A binder for this site on a PIN domain-containing protein from Gammaproteobacteria has to cover hydrophobic side chains while accommodating the charges among them. The target's helices expose leucines and isoleucines alongside glutamates and arginines, which are costly to bury without a polar partner.

Target sequence: MSGSFLDSNIVIYSLGDVEEKRLRSIELISENPIISVQVLNETANILVRKFQMPIHDIQAIMKRIACECRVTILTEKTHFSALSIKERYQFSFYDSLIIASALEASCNILYSEDMQHGQIIENKLKIVSPFEVI

The starting design is a 72-residue minibinder: RRRFFLNFKNFSADSSLRFAFDRFLKYLRSKGASDEDLRRAAAIYEAYANDELSFVWLFFALLDFFRRRRRR

Here is the predicted structure of the unmutated complex.
Amino acid sequence: MSGSFLDSNIVIYSLGDVEEKRLRSIELISENPIISVQVLNETANILVRKFQMPIHDIQAIMKRIACECRVTILTEKTHFSALSIKERYQFSFYDSLIIASALEASCNILYSEDMQHGQIIENKLKIVSPFEVI
Amino acid sequence: RRRFFLNFKNFSADSSLRFAFDRFLKYLRSKGASDEDLRRAAAIYEAYANDELSFVWLFFALLDFFRRRRRR
């Protein structure tokens, strides 16, 4: 019904070397969460910059992530919603764009490590760090 | 831009991988994983730790593991 949205840092942890965070993040991806094209782009940029694999392996990883998740696009409406969030809550612009995307997709949870755990946005979206017990 | 504090590196160091795997197994037990689920998880990690799986195939295998487990 209402879904969960994953911030880029969660998806990036699924490819990282901190094993507990990696495994938890892979578990979250397997639950068919929502992400935006911004999340795909930020993840791919990290993979491209940290080269230990051929580009076709990066393509395979990104294709699998996109298949496991429900991917939303960013529109002009999303852009201006992000500016409104930034004005009200003082997040960075790109954090505000993640939040705006999650709200637009009607998510009730945004999984992120880089934002304040437990903060509630617009009385609708709760920011949750999936690693708080770690 | 947004900063990320991840280091992407080789998982050939077996002591830290074993520690993380043991913690993962404890987590699975707390969520009611069967002994069969635990054996499957161990087999995946043993193959990776022994360089029998590439990183890409480990990522796919773990996704498949969690998808299959969730259906039960």

All structures here are predicted, and every statement about binding is computed from them, not measured. Each candidate adds mutations to the template, the best design so far. Residues belong to the binder unless identified as the target's.

## Candidate 1: K31R, F60N, L63I

With K31R, F60N and L63I, predicted binding is stronger. Arg31, on helix 2, gains a salt bridge to target Glu27. On helix 4, Asn60 hydrogen-bonds to target Arg64, which Phe60 only packs against, while Ile63 touches less of the target than leucine. The pose shifts, and no single mutation can take the credit. This becomes the template.

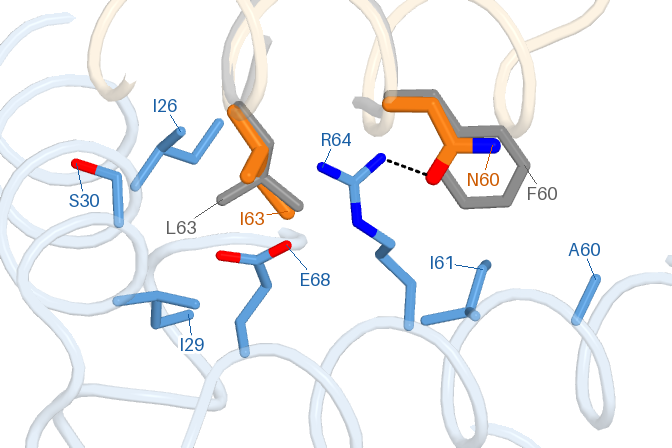
L63I and F60N, old side chains in gray and new in orange, with target residues including Ile26, Arg64 and Glu68 in blue. Each close-up shows one of several predicted models, with close polar atoms joined by dashes; the discussion ignores those that don't recur across predictions.

## Candidate 2: Y45L

Y45L is predicted to be deleterious. Tyr45, on helix 3, hydrogen-bonds to target Glu19 and Arg22, whereas leucine rests against target Leu23 in a shifted pose. The nonpolar contact apparently does not repay the lost polar ones, and Tyr45 stays.

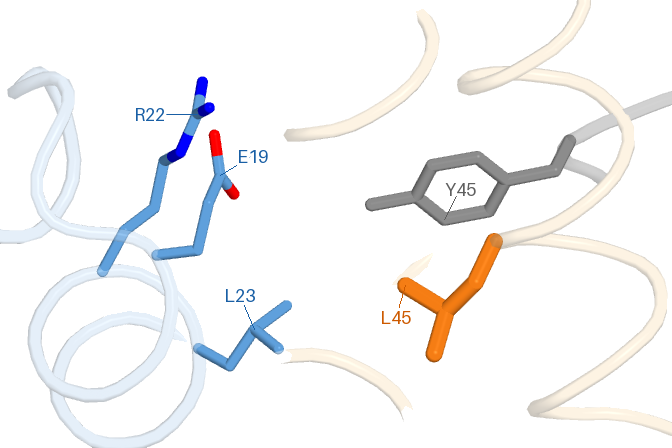
Y45L with target Glu19, Arg22 and Leu23.

## Candidate 3: R23H, Y27E, D64E

The candidate carrying R23H, Y27E and D64E is predicted to bind far worse. His23 lacks arginine's salt bridge to target Glu20, and Glu27 loses tyrosine's contacts with target Leu23, Arg24 and Glu27. Glu64 preserves the bridge to target Arg64. Making helix 2 more negative probably suits this acidic stretch poorly. The template stands.

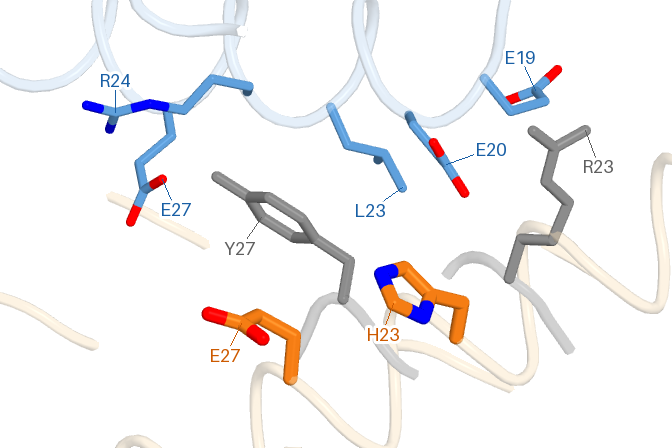
Y27E and R23H with target Glu20, Leu23, Arg24 and Glu27.

## Candidate 4: I63L

Reverting one position with I63L leaves predicted binding essentially unchanged. Both isomers touch target Arg64 and Glu68, and leucine also reaches target Ile26, Ile29 and Ser30. The first candidate's gain therefore probably comes from its other mutations. Ile63 is retained.

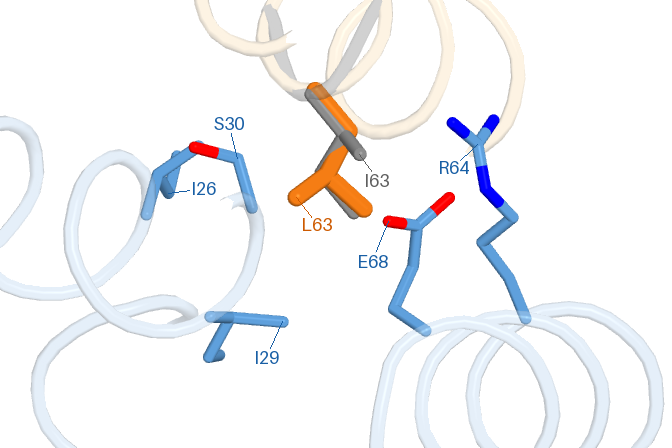
I63L with target Ile26, Ile29, Ser30, Arg64 and Glu68.

## Candidate 5: F24M

Predicted binding is greatly improved by F24M, on helix 2. Both side chains lie against target Leu23, and Tyr45 now also packs against target Glu19. Flexible methionine may let the helices settle more comfortably than a rigid ring does, though the contacts hardly explain so large a gain. This is the new template.

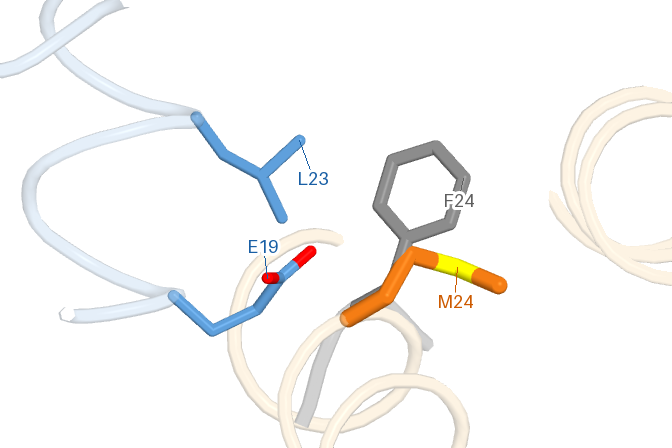
F24M with target Glu19 and Leu23.

## Candidate 6: R1N, F4R, Y45N

Together, R1N, F4R and Y45N are predicted to be harmful. Positions 1 and 4 make no lasting contact before or after, but Asn45 loses tyrosine's hydrogen bond and packing with target Glu19, and the binder shifts. That loss is the likeliest cause, although it is not isolated here. None is kept.

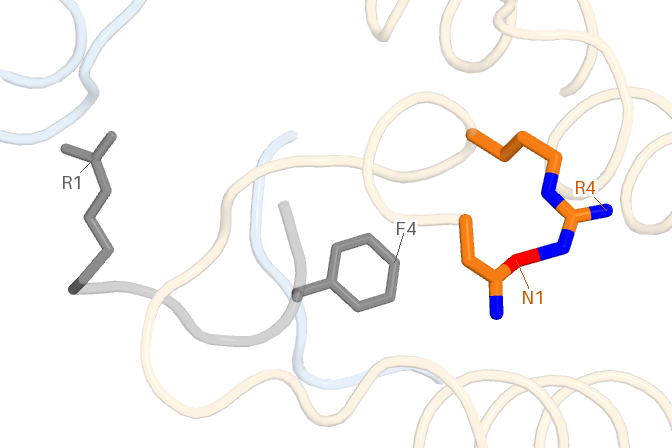
F4R and R1N, with the old binder laid onto the new pose and no target residue near enough to draw.

## Candidate 7: V56W

With V56W, predicted binding is much weaker. Val56, on helix 4, fits against target Asp57 and Ile61. The mutant cannot be placed reliably, so its contacts are unknown, but tryptophan is plausibly too bulky for this space. Valine remains.

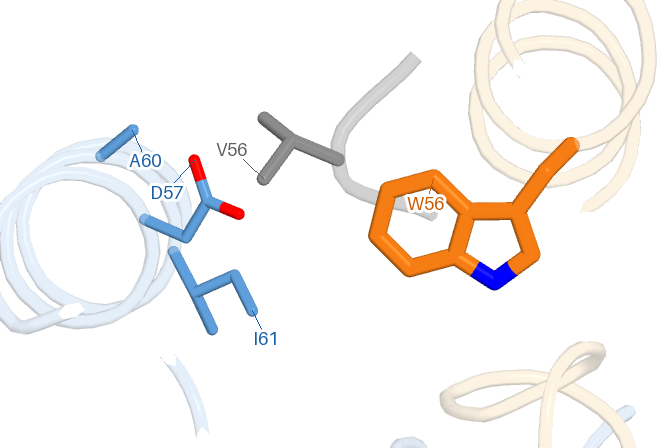
V56W laid onto the earlier design's pose, with target Asp57, Ala60 and Ile61.

## Candidate 8: Y27F, Y45L, N60F

Combining Y27F, Y45L and N60F sharply reduces predicted binding. The mutations remove hydrogen bonds to target Glu27, Glu19 and Arg64, respectively. Both phenylalanines still touch the target, while Leu45 has no stable partner. Packing seems unable to replace these polar contacts collectively, and the candidate is dropped.

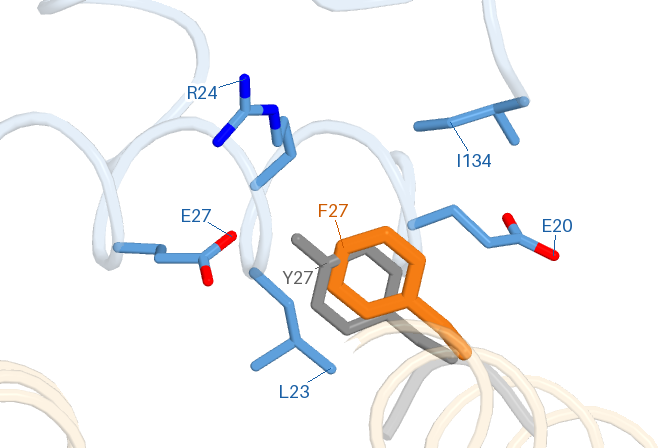
Y27F with target Leu23, Arg24, Glu27 and Ile134.

## Candidate 9: A20Y

A20Y is predicted to be neutral. Alanine and tyrosine both meet target Glu19 from helix 2, suggesting room for a ring but little for it to gain. The template keeps Ala20.

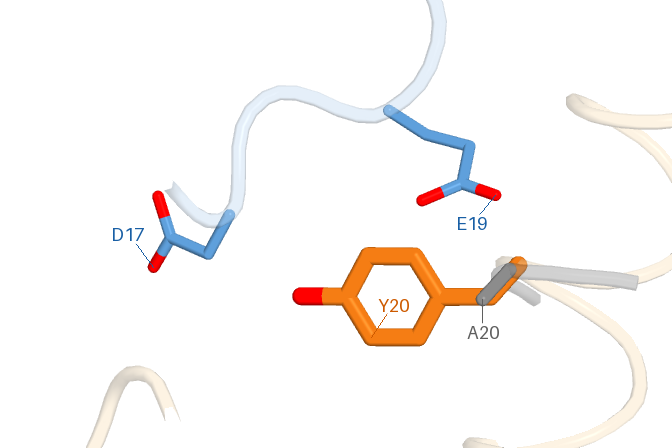
A20Y with target Asp17 and Glu19.

## Candidate 10: I63L

On the Met24 template, I63L is predicted to bind about equally well. Leucine adds contacts with target Ile29 and Ser30, while Phe59 loses touch with target Ile61. Either aliphatic shape appears adequate, and Ile63 stays.

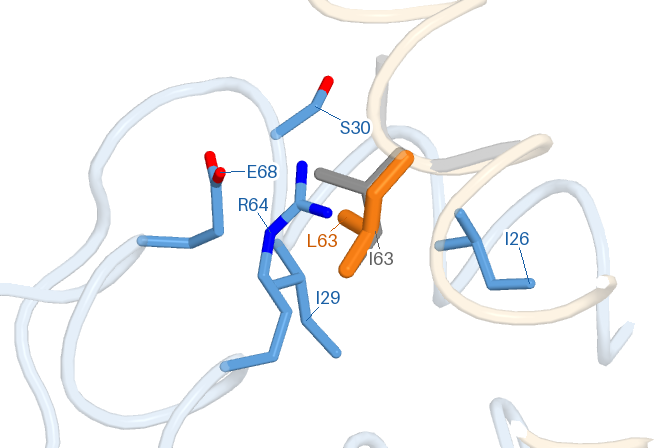
I63L beside target Ile26, Ile29, Ser30, Arg64 and Glu68.

## Candidate 11: R1M, R3S, F5Y

Predicted binding is about the same after R1M, R3S and F5Y. These N-terminal positions have no consistent target contact in either version, which probably explains their tolerance. The mutations are not carried forward.

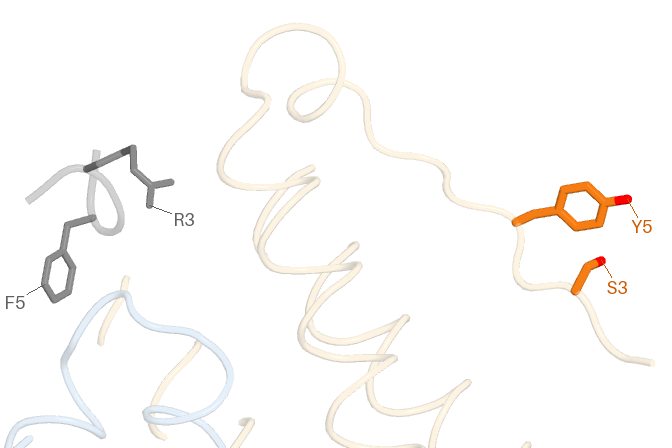
F5Y and R3S, with the old binder overlaid on the new pose and no target residue within drawing range.

## Candidate 12: Y27F

On its own, Y27F is predicted to be harmless. The ring still lies against target Glu20, Leu23 and Arg24, so the lost hydrogen bond to target Glu27 looks dispensable. This points toward the other mutations, or their combination, in candidate 8. Tyr27 remains.

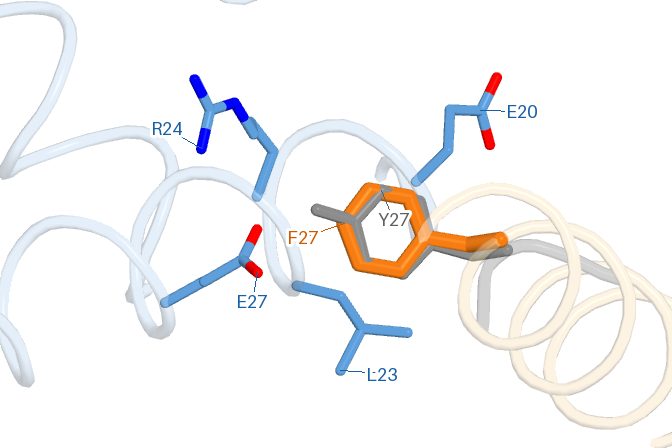
Y27F with target Glu20, Leu23, Arg24 and Glu27.

## Candidate 13: Y45I, L58I, F66Y

Y45I, L58I and F66Y give a candidate predicted to bind much worse. In the template, Tyr45 bonds to target Glu19, Leu58 grazes target Arg22, and Phe66 covers target Leu23, Ile26 and Glu27. The mutant's placement is too uncertain to interpret. Losing Tyr45 may contribute, but the effects cannot be separated, and all are discarded.

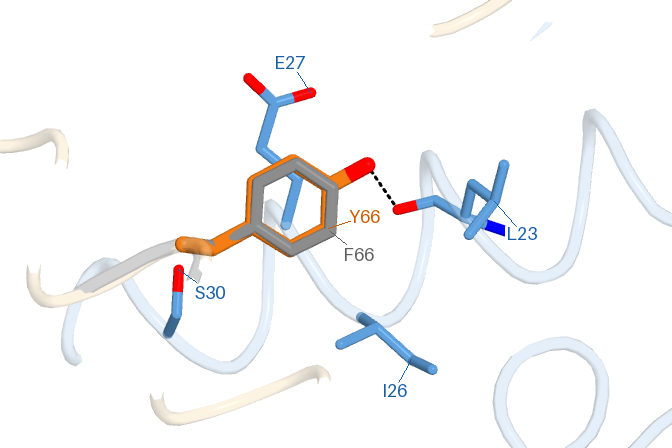
F66Y with target Leu23, Ile26, Glu27 and Ser30.

## Candidate 14: R3S

R3S alone leaves predicted binding practically unchanged. Neither arginine nor serine engages the target steadily from helix 1, consistent with candidate 11. The template is unaltered.

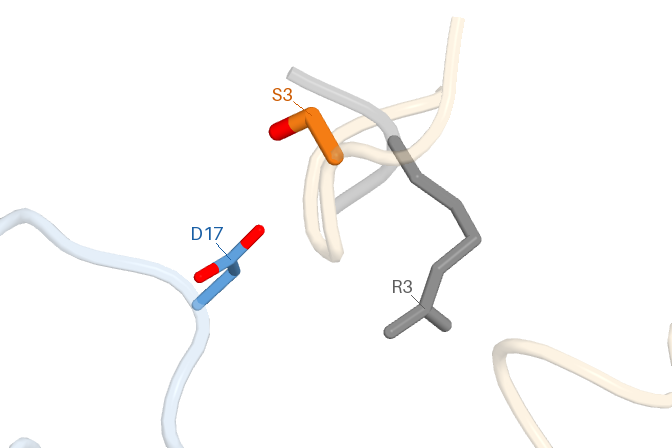
R3S with target Asp17.

## Candidate 15: R23T, R31Y, N60D

Predicted binding is reduced with R23T, R31Y and N60D. Thr23 gives up the salt bridge to target Glu20, and Tyr31 replaces the bridge to target Glu27 with a hydrogen bond and packing. Asp60 gains a bridge to target Arg64, but the pose shifts and Met24 leaves target Leu23. The lost arginines may outweigh the new ion pair. The set is not adopted.

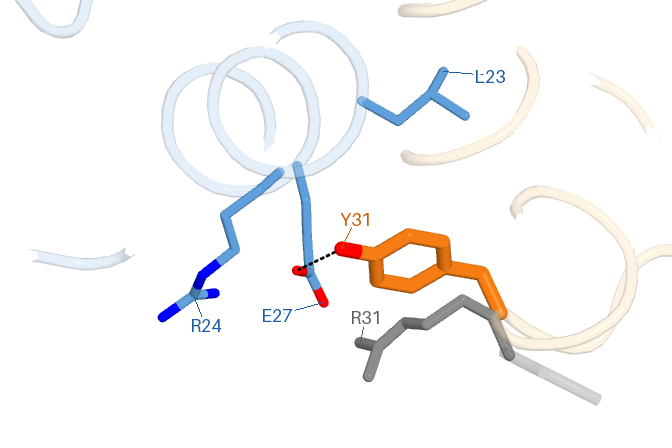
R31Y, with the old binder laid onto the new pose, beside target Leu23, Arg24 and Glu27.

## Candidate 16: R1M

The single mutation R1M is predicted to be neutral. The first residue has no persistent target partner with either side chain, so its charge seems unimportant. Arg1 is kept.

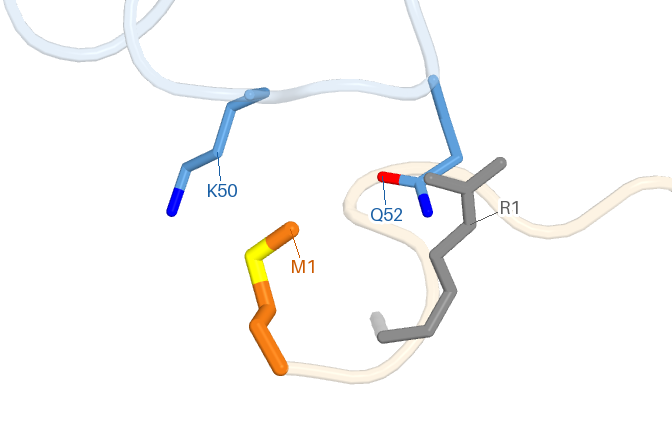
R1M with target Lys50 and Gln52.

## Candidate 17: Y27H

With Y27H, the candidate is predicted to bind about as well as the template. Histidine keeps the packing against target Glu20 and Leu23 but loses the contacts with target Arg24 and Glu27. A ring over target Leu23 may be all this position needs. Tyr27 stays.

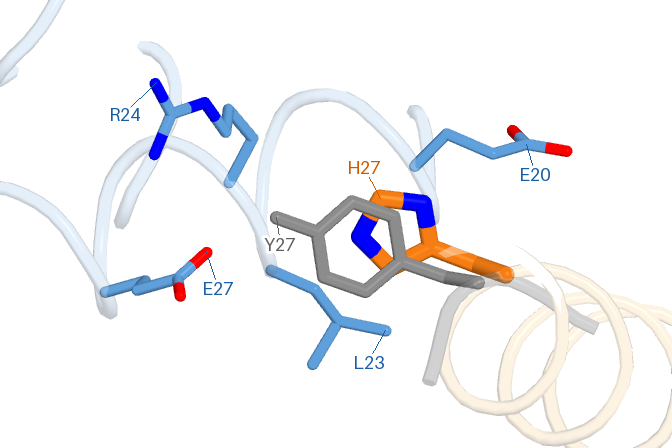
Y27H with target Glu20, Leu23, Arg24 and Glu27.

## Candidate 18: Y45N

Y45N by itself is predicted to be strongly deleterious. Asparagine is polar but presumably too short to reproduce tyrosine's hold on target Glu19. The pose shifts, and new salt bridges from Arg2 to target Asp7 and Glu42 evidently do not compensate. The contacts do not explain why the loss is milder in candidate 6. Tyr45 is retained.

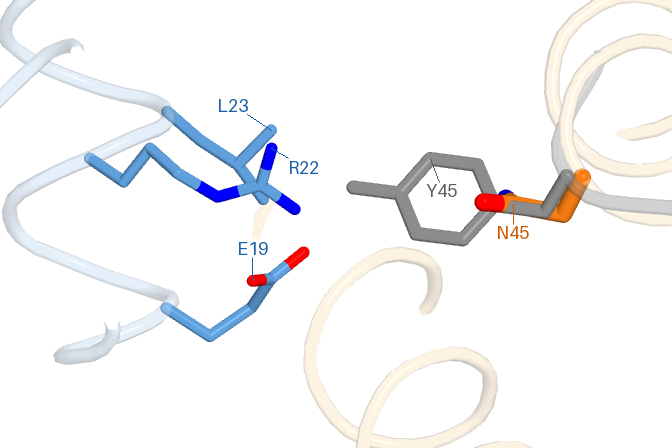
Y45N with target Glu19, Arg22 and Leu23.

## The resulting design

The best design is candidate 5, which carries F24M, K31R, F60N and L63I and is predicted to bind far better than the starting design.

Its sequence: RRRFFLNFKNFSADSSLRFAFDRMLKYLRSRGASDEDLRRAAAIYEAYANDELSFVWLFNALIDFFRRRRRR

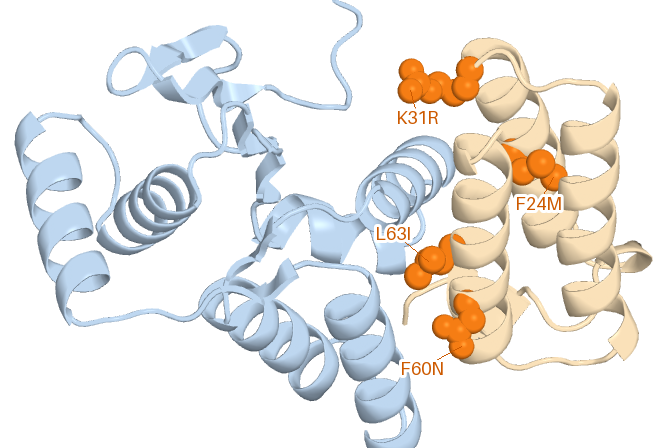
The whole final complex, with the target pale blue, the binder pale orange and side chains that differ from the start as orange spheres.

The predictions favor a hydrophobic center bordered by complementary polar groups. On helix 4, Phe55, Val56, Phe59, Leu62, Ile63 and Phe66 cover the patch around target Leu15, Leu23, Ile26 and Ile61, though most are never varied alone. Position 63 accepts leucine or isoleucine. On helix 2, methionine is strongly preferred to phenylalanine at 24, and tyrosine, phenylalanine or histidine serves at 27.

At the border, the predictions favor Tyr45 reaching target Glu19. With less certainty, because these positions change only in groups, they favor arginines at 23 and 31 facing target Glu20 and Glu27, and a hydrogen-bonding asparagine at 60 facing target Arg64. The N-terminal mutations offer no evident gain. The changes to avoid, as modelled, are a shorter side chain at 45, tryptophan's bulk at 56, and combinations that strip positive charge from helix 2 where it meets the target's glutamates.